Antibody mutations against Mini-ribonuclease 3

The target is Mini-ribonuclease 3 from Clostridiaceae: MEFNLLKSSFTKQEAKNLNPLVLAFVGDAIYEVFIRTYIVNENRNMHVHKLHIEVVSFVKAHAQSEFIKELLKDLNEEELSIYKRGRNSKSGTVPKNADLCEYRSATGFEALFGYLYLTEQNDRINYFINRIIKIKIGE

The starting antibody Fv, numbered sequentially along each chain: VH: QVQLQESGPGLVEPSGTLSLTCAVSGGSIDSDYFWTWVRQTPGTGLEWIGEINVDENTFYNPSLKSRVTISVDKSKNQFSLKLSSVIAADTAAYYCARWDGIIGGLDYWGQGTLVTVSS VL: DIQMTQSPSSLSASVGDRVSITCRASQNIRKRLNWYQQKPGKAPKLLINAATNLQSGVPSRVSGSGSGTDFTLTISSLQSEDFATYYCQQYYRLPFTFGQGTKVEIK

Backbone model:
């Protein structure tokens, strides 16, 4: 049976039943794919080391925490619930240099993207990614 | 207005279990906060014991982790503390409090209750 | 664990005096620092969150400053109701930890 990486078949109910840390696990990867694709497209001649630096500025916990503060007003009730469950989750150890509040917020941020991806809400993902880009450029 | 009130036995025998309940009124424990226990002694000052959130995830001070259990009863609008194998050093004033994760602070506190571990 | 050290342990001052209490963290905690006031027989009361944000109902003579490892609580004109013990608290990492307290006595 062939695996299709471009299609996820979770219903909303199935995705909501997943552990929020599993959602964040998926969201971490998917958010980074979108950001890496954007950064490469905007910087077609940049060396990979510099591309990595640019990507980190979008995906580190501090950045995700700041982005979600701006996005909170745009979340619908369902999205807000998923974000909060991720934020409230008990992960392993917080990285030594990570701010607890930012780490919790980043986990919720990633859970949101994981949820949207697994349920194929690509219009919402595109909306949030475009908002994040505008926030970052306006800095 | 949100109010928190501790209750439970004020005297516990050594190696027994300290058991306290915090009743919440004027607000819901189902609300998205971290429900917290803190204790205070003249010698050690204020010590964060741990917290529980609406999803029942618990976070404990590592110094107490092997002996502490925090739980929530949503139907009674209460959360509780159990501290097992108590010793004289566990004699303290015990407070329940609410951690507001948005502003970052313990914004409502109970009045506190003294628990003495008999010697 | 992040240690929080307050200075001084106690001080005596007159009504109208400017007093400052310092709190030092054993590592960088950015602005993840709260100040609490505790009067005898009462629970602590949150005065300031995030190093500088004054809570509702707290008089404007109370202020907080600092970031990183060094933080200050200032009362610009001490009043009789400011007699209390003051605690700092970090929330940068679990477990949350408090300073040992500063007792402010009014002459």
């Amino acid at each position: 049976m062939e695996f299709n990486l471009l299609k996820s078949s979770f219903t909303k109910q199935e995705a909501k039943n997943l552990n929020p840390l599993v959602l964040a696990f998926v969201g971490d990867a998917i958010y980074e794919v979108f950001i890496r694709t954007y950064i490469v497209n905007e910087n077609r001649n940049m060396h990979v080391h510099k591309l990595h630096i640019e990507v980190v500025s979008f995906v580190k916990a501090h950045a995700q925490s700041e982005f979600i503060k701006e996005l909170l007003k745009d979340l619908n009730e369902e999205e807000l619930s998923i974000y909060k469950r991720g934020r409230n989750s008990k992960s392993g150890t917080v990285p030594k240099n990570a701010d607890l509040c930012e780490y919790r917020s980043a986990t919720g941020f990633e859970a949101l993207f994981g949820y949207l991806y697994l349920t194929e809400q690509n219009d919402r993902i595109n909306y949030f990614i475009n908002r994040i880009i505008k926030i970052k450029i306006g800095e | 207005q949100v109010q928190l009130q501790e209750s439970g036995p004020g005297l516990v025998e050594p190696s027994g279990t300290l058991s306290l309940t915090c009743a919440v009124s004027g607000g819901s424990i189902d609300s998205d906060y971290f429900w917290t226990w803190v204790r205070q002694t003249p010698g050690t000052g204020l010590e964060w014991i741990g917290e529980i959130n609406v999803d029942e995830n618990t976070f404990y001070n590592p110094s107490l982790k092997s002996r502490v259990t925090i739980s929530v009863d949503k139907s009674k609008n209460q959360f509780s503390l159990k501290l097992s194998s108590v010793i004289a050093a566990d004699t303290a004033a015990y407070y329940c409090a609410r951690w507001d994760g948005i502003i970052g602070g313990l914004d409502y506190w109970g009045q506190g209750t003294l628990v003495t571990v008999s010697s | 664990d992040i240690q929080m050290t307050q200075s001084p342990s106690s001080l005596s001052a007159s009504v109208g005096d400017r007093v400052s209490i310092t709190c030092r963290a054993s590592q960088n905690i950015r602005k993840r620092l709260n100040w609490y006031q505790q009067k005898p027989g009462k629970a602590p009361k949150l005065l300031i969150n995030a190093a500088t944000n004054l809570q509702s109902g707290v008089p404007s003579r109370v202020s907080g400053s600092g970031s990183g490892t060094d933080f200050t609580l200032t009362i610009s004109s001490l009043q009789s109701e400011d007699f209390a013990t003051y605690y700092c608290q970090q929330y940068y990492r679990l477990p949350f930890t408090f300073g040992q307290g500063t007792k402010v006595e009014i002459k």

Every structure and binding effect described here is a computational prediction, not a measurement.

Q: Heavy-chain Thr58 hydrogen-bonds through its backbone to target Lys90. How would you describe the impact of mutating threonine 58 to alanine on binding?

A: Positive, most likely, and this variant becomes the current lead. The backbone bond persists. Heavy-chain Ser31 gains contacts with target Lys84, Arg87 and Asn88, while heavy-chain Asp32 loses its bond to that asparagine. The benefit may come indirectly, from the loops settling differently.

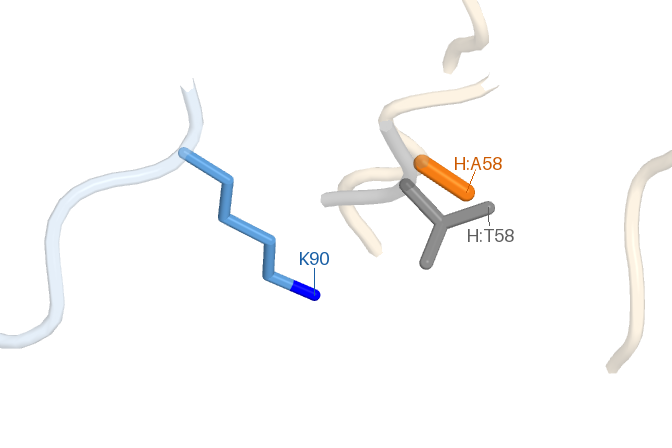
Heavy-chain threonine 58 to alanine beside target Lys90, with the old side chain gray, the new one orange and target residues blue. Here and below, any dashes link polar atoms that lie close in one sampled model; the discussion ignores those that don't recur across predictions.

Q: Heavy-chain Ser31 touches target Lys84, and its backbone bonds to target Arg87 and Asn88. Can I order serine 31 to leucine without worrying about losing binding?

A: Yes, predicted binding holds steady, and the lead is unchanged. Leucine adds contact with target Ser81 and Arg85, but lost salt bridges to target Arg87 and Glu102 may offset that.

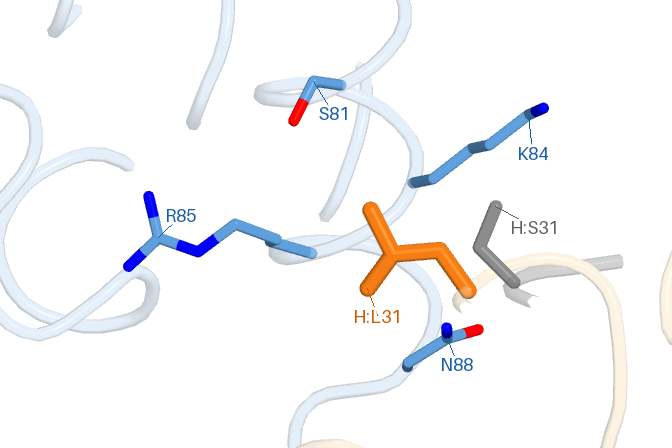
Heavy-chain serine 31 to leucine, with target Ser81, Lys84, Arg85 and Asn88.

Q: Light-chain Arg93 rests against target Lys96 and bonds to its backbone. Does arginine 93 to glutamine leave binding better or worse than in the current lead?

A: Neither; predicted binding looks about equal, so the lead stays. Glutamine bonds to the backbone of target Lys96 and Ala98, suggesting that the positive charge is dispensable.

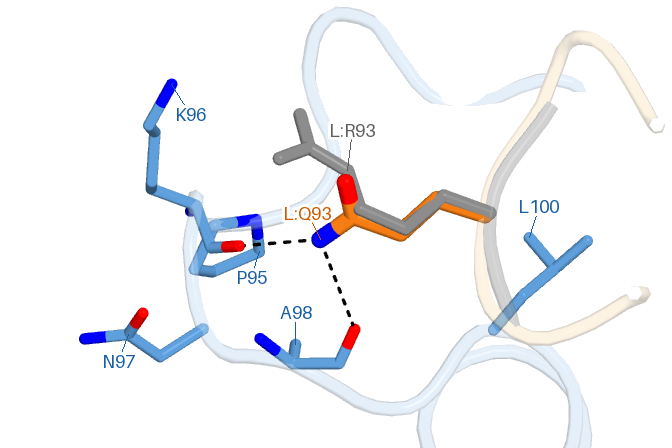
Light-chain arginine 93 to glutamine, with target Lys96, Asn97 and Ala98.

Q: Heavy-chain Asn53 bonds to the backbone of target Asn88, heavy-chain Gly101 has no steady contact, and light-chain Arg93 meets target Lys96. Is combining asparagine 53 to serine, glycine 101 to tryptophan and arginine 93 to glutamine an upgrade?

A: Yes, it's a predicted upgrade, and all three carry forward. Tryptophan lies against target Arg87, Cys101 and Arg104, serine touches target Asn88 without the bond, and glutamine bonds to the backbone of target Ala98. The large ring plausibly fills empty space, outweighing two salt bridges lost elsewhere, though its contribution is not isolated.

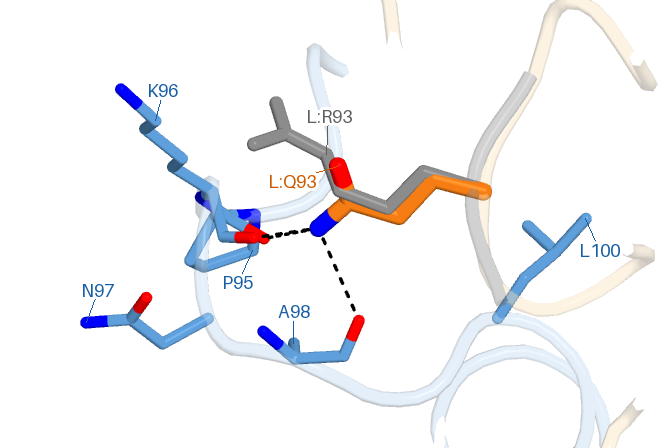
Light-chain arginine 93 to glutamine, with target Pro95, Lys96 and Ala98.

Q: Heavy-chain Ser53, Asn57 and Phe59 together cover target Asn88 through Lys90. Is a variant with serine 53 to alanine, asparagine 57 to lysine and phenylalanine 59 to tryptophan a stronger binder than the current lead?

A: No, it is predicted to be far weaker. Alanine and tryptophan maintain contact, but the new lysine only grazes the target, losing a bond to the backbone of target Asn88. That loss, and added positive charge near target Lys90, may be responsible.

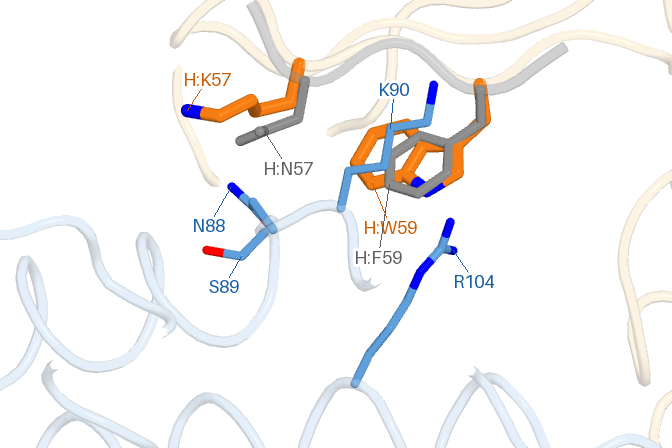
Heavy-chain phenylalanine 59 to tryptophan and asparagine 57 to lysine, with target Asn88, Ser89 and Lys90.

Q: Heavy-chain Phe34 sits against target Asn88 and Arg104, while light-chain Arg30 forms salt bridges with target Asp99 and Glu102. Would you expect phenylalanine 34 to alanine plus arginine 30 to isoleucine to destabilise the complex?

A: Yes, it is predicted to be greatly destabilised. Alanine makes no lasting contact, and uncharged isoleucine merely brushes target Asp99. Lost packing and lost charge pairing could both contribute.

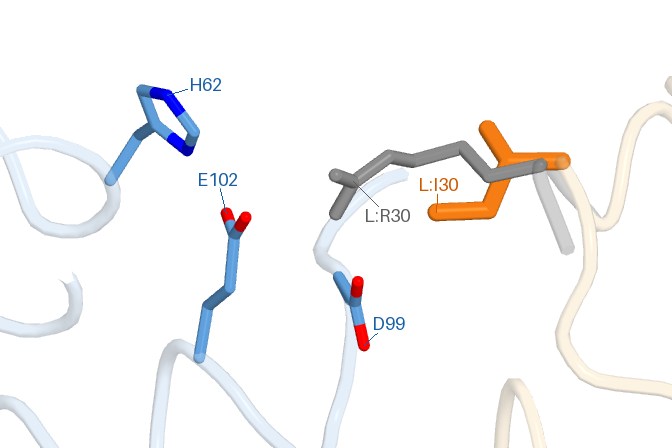
Light-chain arginine 30 to isoleucine, with target His62, Asp99 and Glu102.

Q: Heavy-chain Trp101 contacts target Arg87, Cys101 and Arg104. How would you describe the impact of tryptophan 101 to phenylalanine?

A: Negligible, by prediction, and the lead keeps tryptophan. Phenylalanine loses the target cysteine but still reaches both arginines, so a smaller aromatic ring seems sufficient.

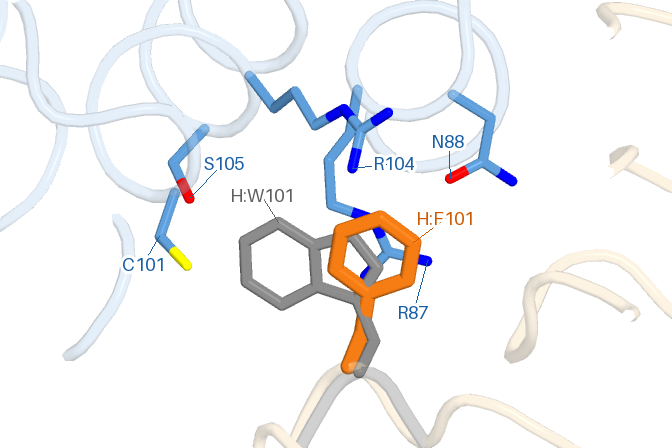
Heavy-chain tryptophan 101 to phenylalanine, with target Arg87, Cys101 and Arg104.

Q: Heavy-chain Ser53 touches target Asn88, and heavy-chain Asp55 just reaches target Arg85. Can I order serine 53 to threonine with aspartate 55 to glutamate without losing binding?

A: Yes, binding is expected to improve, and this becomes the current lead. Threonine stays against target Asn88, which glutamate now touches and hydrogen-bonds. Glutamate's extra reach may explain the gain, although the two mutations are not tested separately.

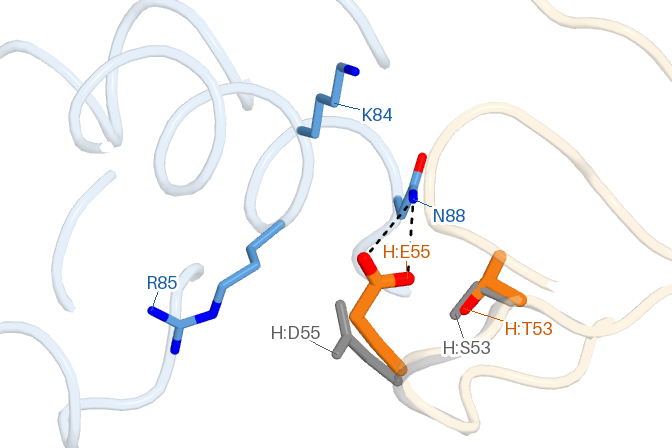
Heavy-chain aspartate 55 to glutamate and serine 53 to threonine, with target Lys84, Arg85 and Asn88.

Q: Heavy-chain Phe59 touches target Lys90, light-chain Tyr92 lines target Asn97 through Leu100, and light-chain Phe96 meets target Leu100. Do phenylalanine 59 to tyrosine, tyrosine 92 to histidine and phenylalanine 96 to tryptophan together leave binding better or worse?

A: Far worse, by prediction. The new tyrosine adds bonds to the target backbone, and tryptophan keeps its contact. Histidine bonds to target Asp99 but gives up target Asn97 and Ala98, and light-chain Arg30 loses its bridge to that aspartate. A poorer fit along this loop is a possible cause.

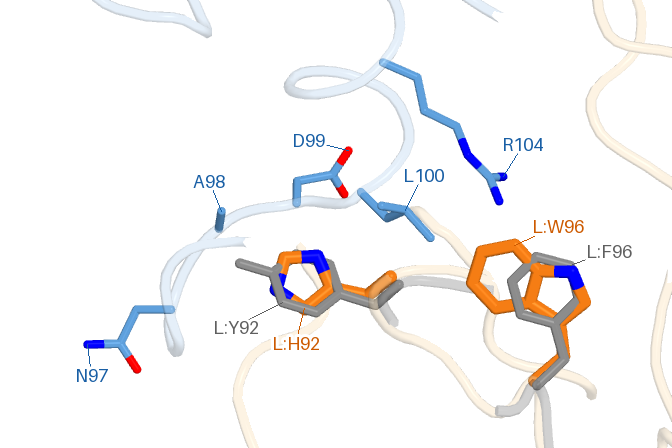
Light-chain tyrosine 92 to histidine and phenylalanine 96 to tryptophan, with target Asn97 through Leu100.

Q: Heavy-chain Asp32 forms a salt bridge with target Lys84, and the backbone of heavy-chain Ala58 bonds to target Lys90. Is aspartate 32 to lysine with alanine 58 to tryptophan an upgrade?

A: No, it's a large predicted downgrade. Tryptophan keeps the bond and adds packing, but the new lysine hardly contacts target Lys84 and Arg87. Reversing the charge probably turns attraction into repulsion.

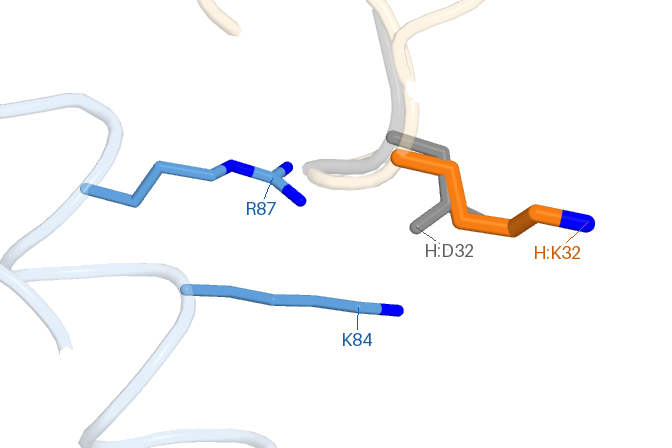
Heavy-chain aspartate 32 to lysine, with target Lys84 and Arg87.

Q: Heavy-chain Thr53 touches target Asn88, and light-chain Tyr92 follows target Asn97 through Leu100. Does threonine 53 to arginine with tyrosine 92 to arginine make a stronger binder?

A: No, it is predicted to be much weaker. No reliable bound arrangement emerges, so contacts cannot explain the drop. The long, charged side chains may simply not fit.

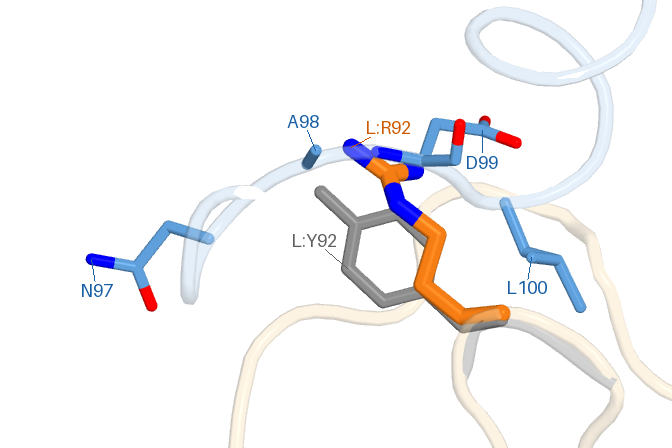
Light-chain tyrosine 92 to arginine, laid onto the current lead's pose, with target Asn97 through Leu100.

Q: Heavy-chain Phe34 contacts target Asn88 and Arg104, while light-chain Arg32 pairs with target Asp99 and touches target Cys101. Would you expect phenylalanine 34 to proline plus arginine 32 to threonine to destabilise the complex?

A: Yes, severe destabilisation is predicted. The antibody's placement is too uncertain to assign contacts, though removing both an aromatic ring and a salt-bridging charge is a plausible cause.

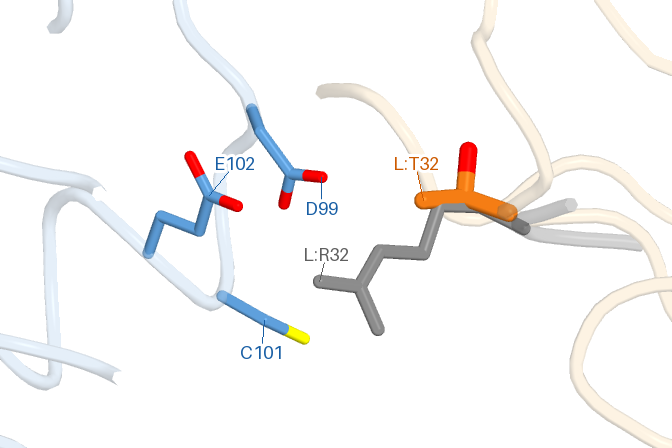
Light-chain arginine 32 to threonine, with target Asp99, Cys101 and Glu102.

Q: Light-chain Arg32 meets target Asp99 and Cys101, and light-chain Phe96 rests on target Leu100. How would you describe the impact of arginine 32 to asparagine with phenylalanine 96 to isoleucine?

A: Negative, by prediction. Asparagine offers target Asp99 only a hydrogen bond, and isoleucine loses steady contact with target Leu100. Either loss could account for the decline.

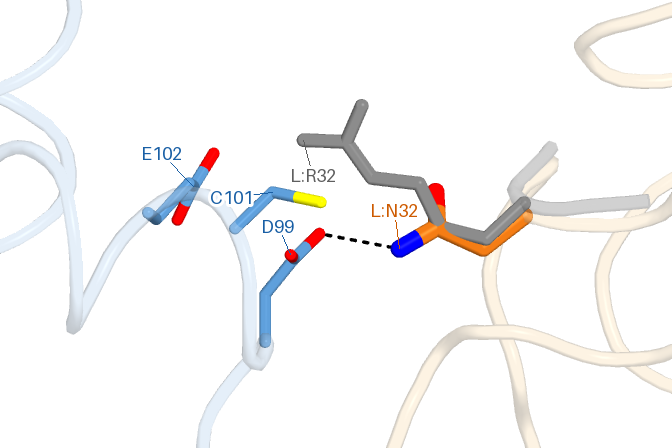
Light-chain arginine 32 to asparagine, with target Asp99, Cys101 and Glu102.

Q: Heavy-chain Ser31, Phe34 and Thr53 all contact target Asn88, with the serine also reaching target Lys84 and Arg87, and the phenylalanine target Arg104. Can I order serine 31 to proline, phenylalanine 34 to tryptophan and threonine 53 to asparagine together without losing binding?

A: Yes, binding is expected to hold steady, and the lead stays. Proline and tryptophan preserve the old contacts. The new asparagine bonds to the backbone of target Asn88 while heavy-chain Glu55 loses its bond to that residue, perhaps an even trade.

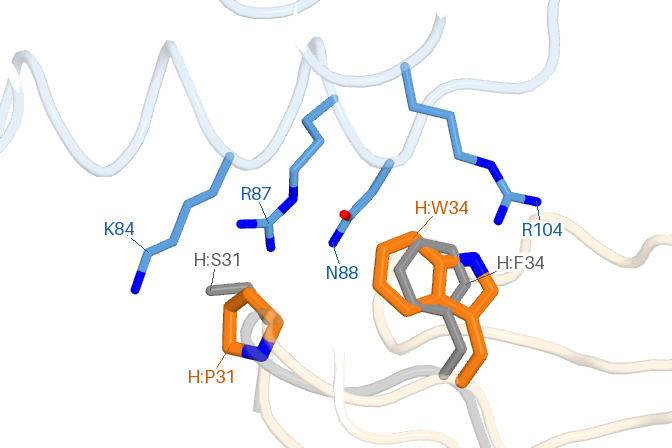
Heavy-chain serine 31 to proline and phenylalanine 34 to tryptophan, with target Lys84, Arg87, Asn88 and Arg104.

Q: Heavy-chain Ser31 lies against target Lys84, heavy-chain Phe59 against target Lys90, and heavy-chain Trp101 against target Arg87, Cys101 and Arg104. Do serine 31 to tyrosine, phenylalanine 59 to tyrosine and tryptophan 101 to leucine together leave binding better or worse?

A: Far worse, by prediction. Both tyrosines add contacts, but leucine reaches only target Arg87, and heavy-chain Thr53 and Glu55 let go of target Asn88. Those losses may outweigh the additions, though no single mutation can be blamed.

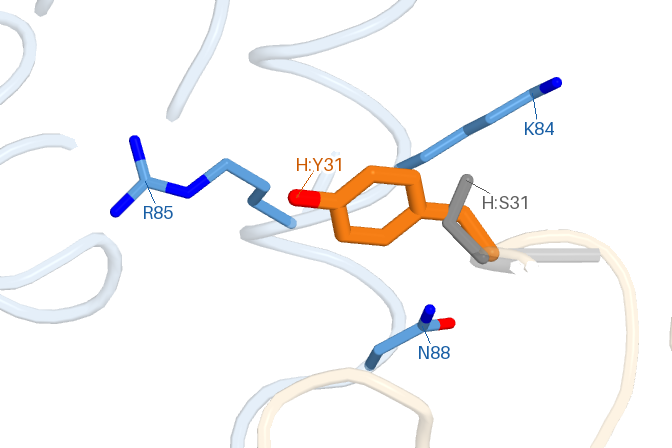
Heavy-chain serine 31 to tyrosine, with target Lys84, Arg85 and Asn88.

The best design overall carries heavy-chain asparagine 53 to threonine, aspartate 55 to glutamate, threonine 58 to alanine and glycine 101 to tryptophan, plus light-chain arginine 93 to glutamine. It is predicted to bind far better than the start, with a confidently modelled interface.

Its sequence: VH: QVQLQESGPGLVEPSGTLSLTCAVSGGSIDSDYFWTWVRQTPGTGLEWIGEITVEENAFYNPSLKSRVTISVDKSKNQFSLKLSSVIAADTAAYYCARWDWIIGGLDYWGQGTLVTVSS VL: DIQMTQSPSSLSASVGDRVSITCRASQNIRKRLNWYQQKPGKAPKLLINAATNLQSGVPSRVSGSGSGTDFTLTISSLQSEDFATYYCQQYYQLPFTFGQGTKVEIK

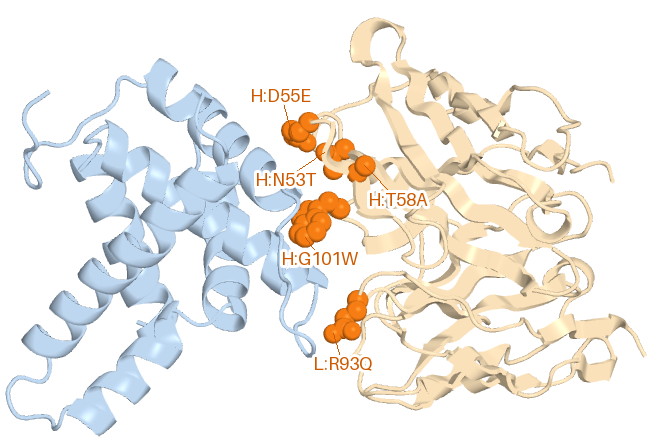
The final complex, with the target pale blue, the binder pale orange and side chains that differ from the start as orange spheres.

The predictions favor matching the target's charges: acidic heavy-chain Asp32 and Glu51 opposite target Lys84 and Arg104, and basic light-chain Arg30 and Arg32 opposite the patch formed by target Asp99 and Glu102. They also favor phenylalanine or tryptophan at heavy-chain 34 and 101, against target Arg104, and aromatic light-chain Tyr92 and Phe96 along target Asn97 through Leu100.

Around target Asn88 through Lys90, the favored heavy chain has a compact polar residue at 53, hydrogen-bonding Glu55 and Asn57, a small Ala58 and Phe59. Heavy-chain 31 and light-chain 93 tolerate some variety. Judging from combined mutations, the changes to avoid are new positive charges at heavy-chain 32, 53 or 57, loss of the interface's aromatic rings, and removal of the salt-bridging light-chain arginines.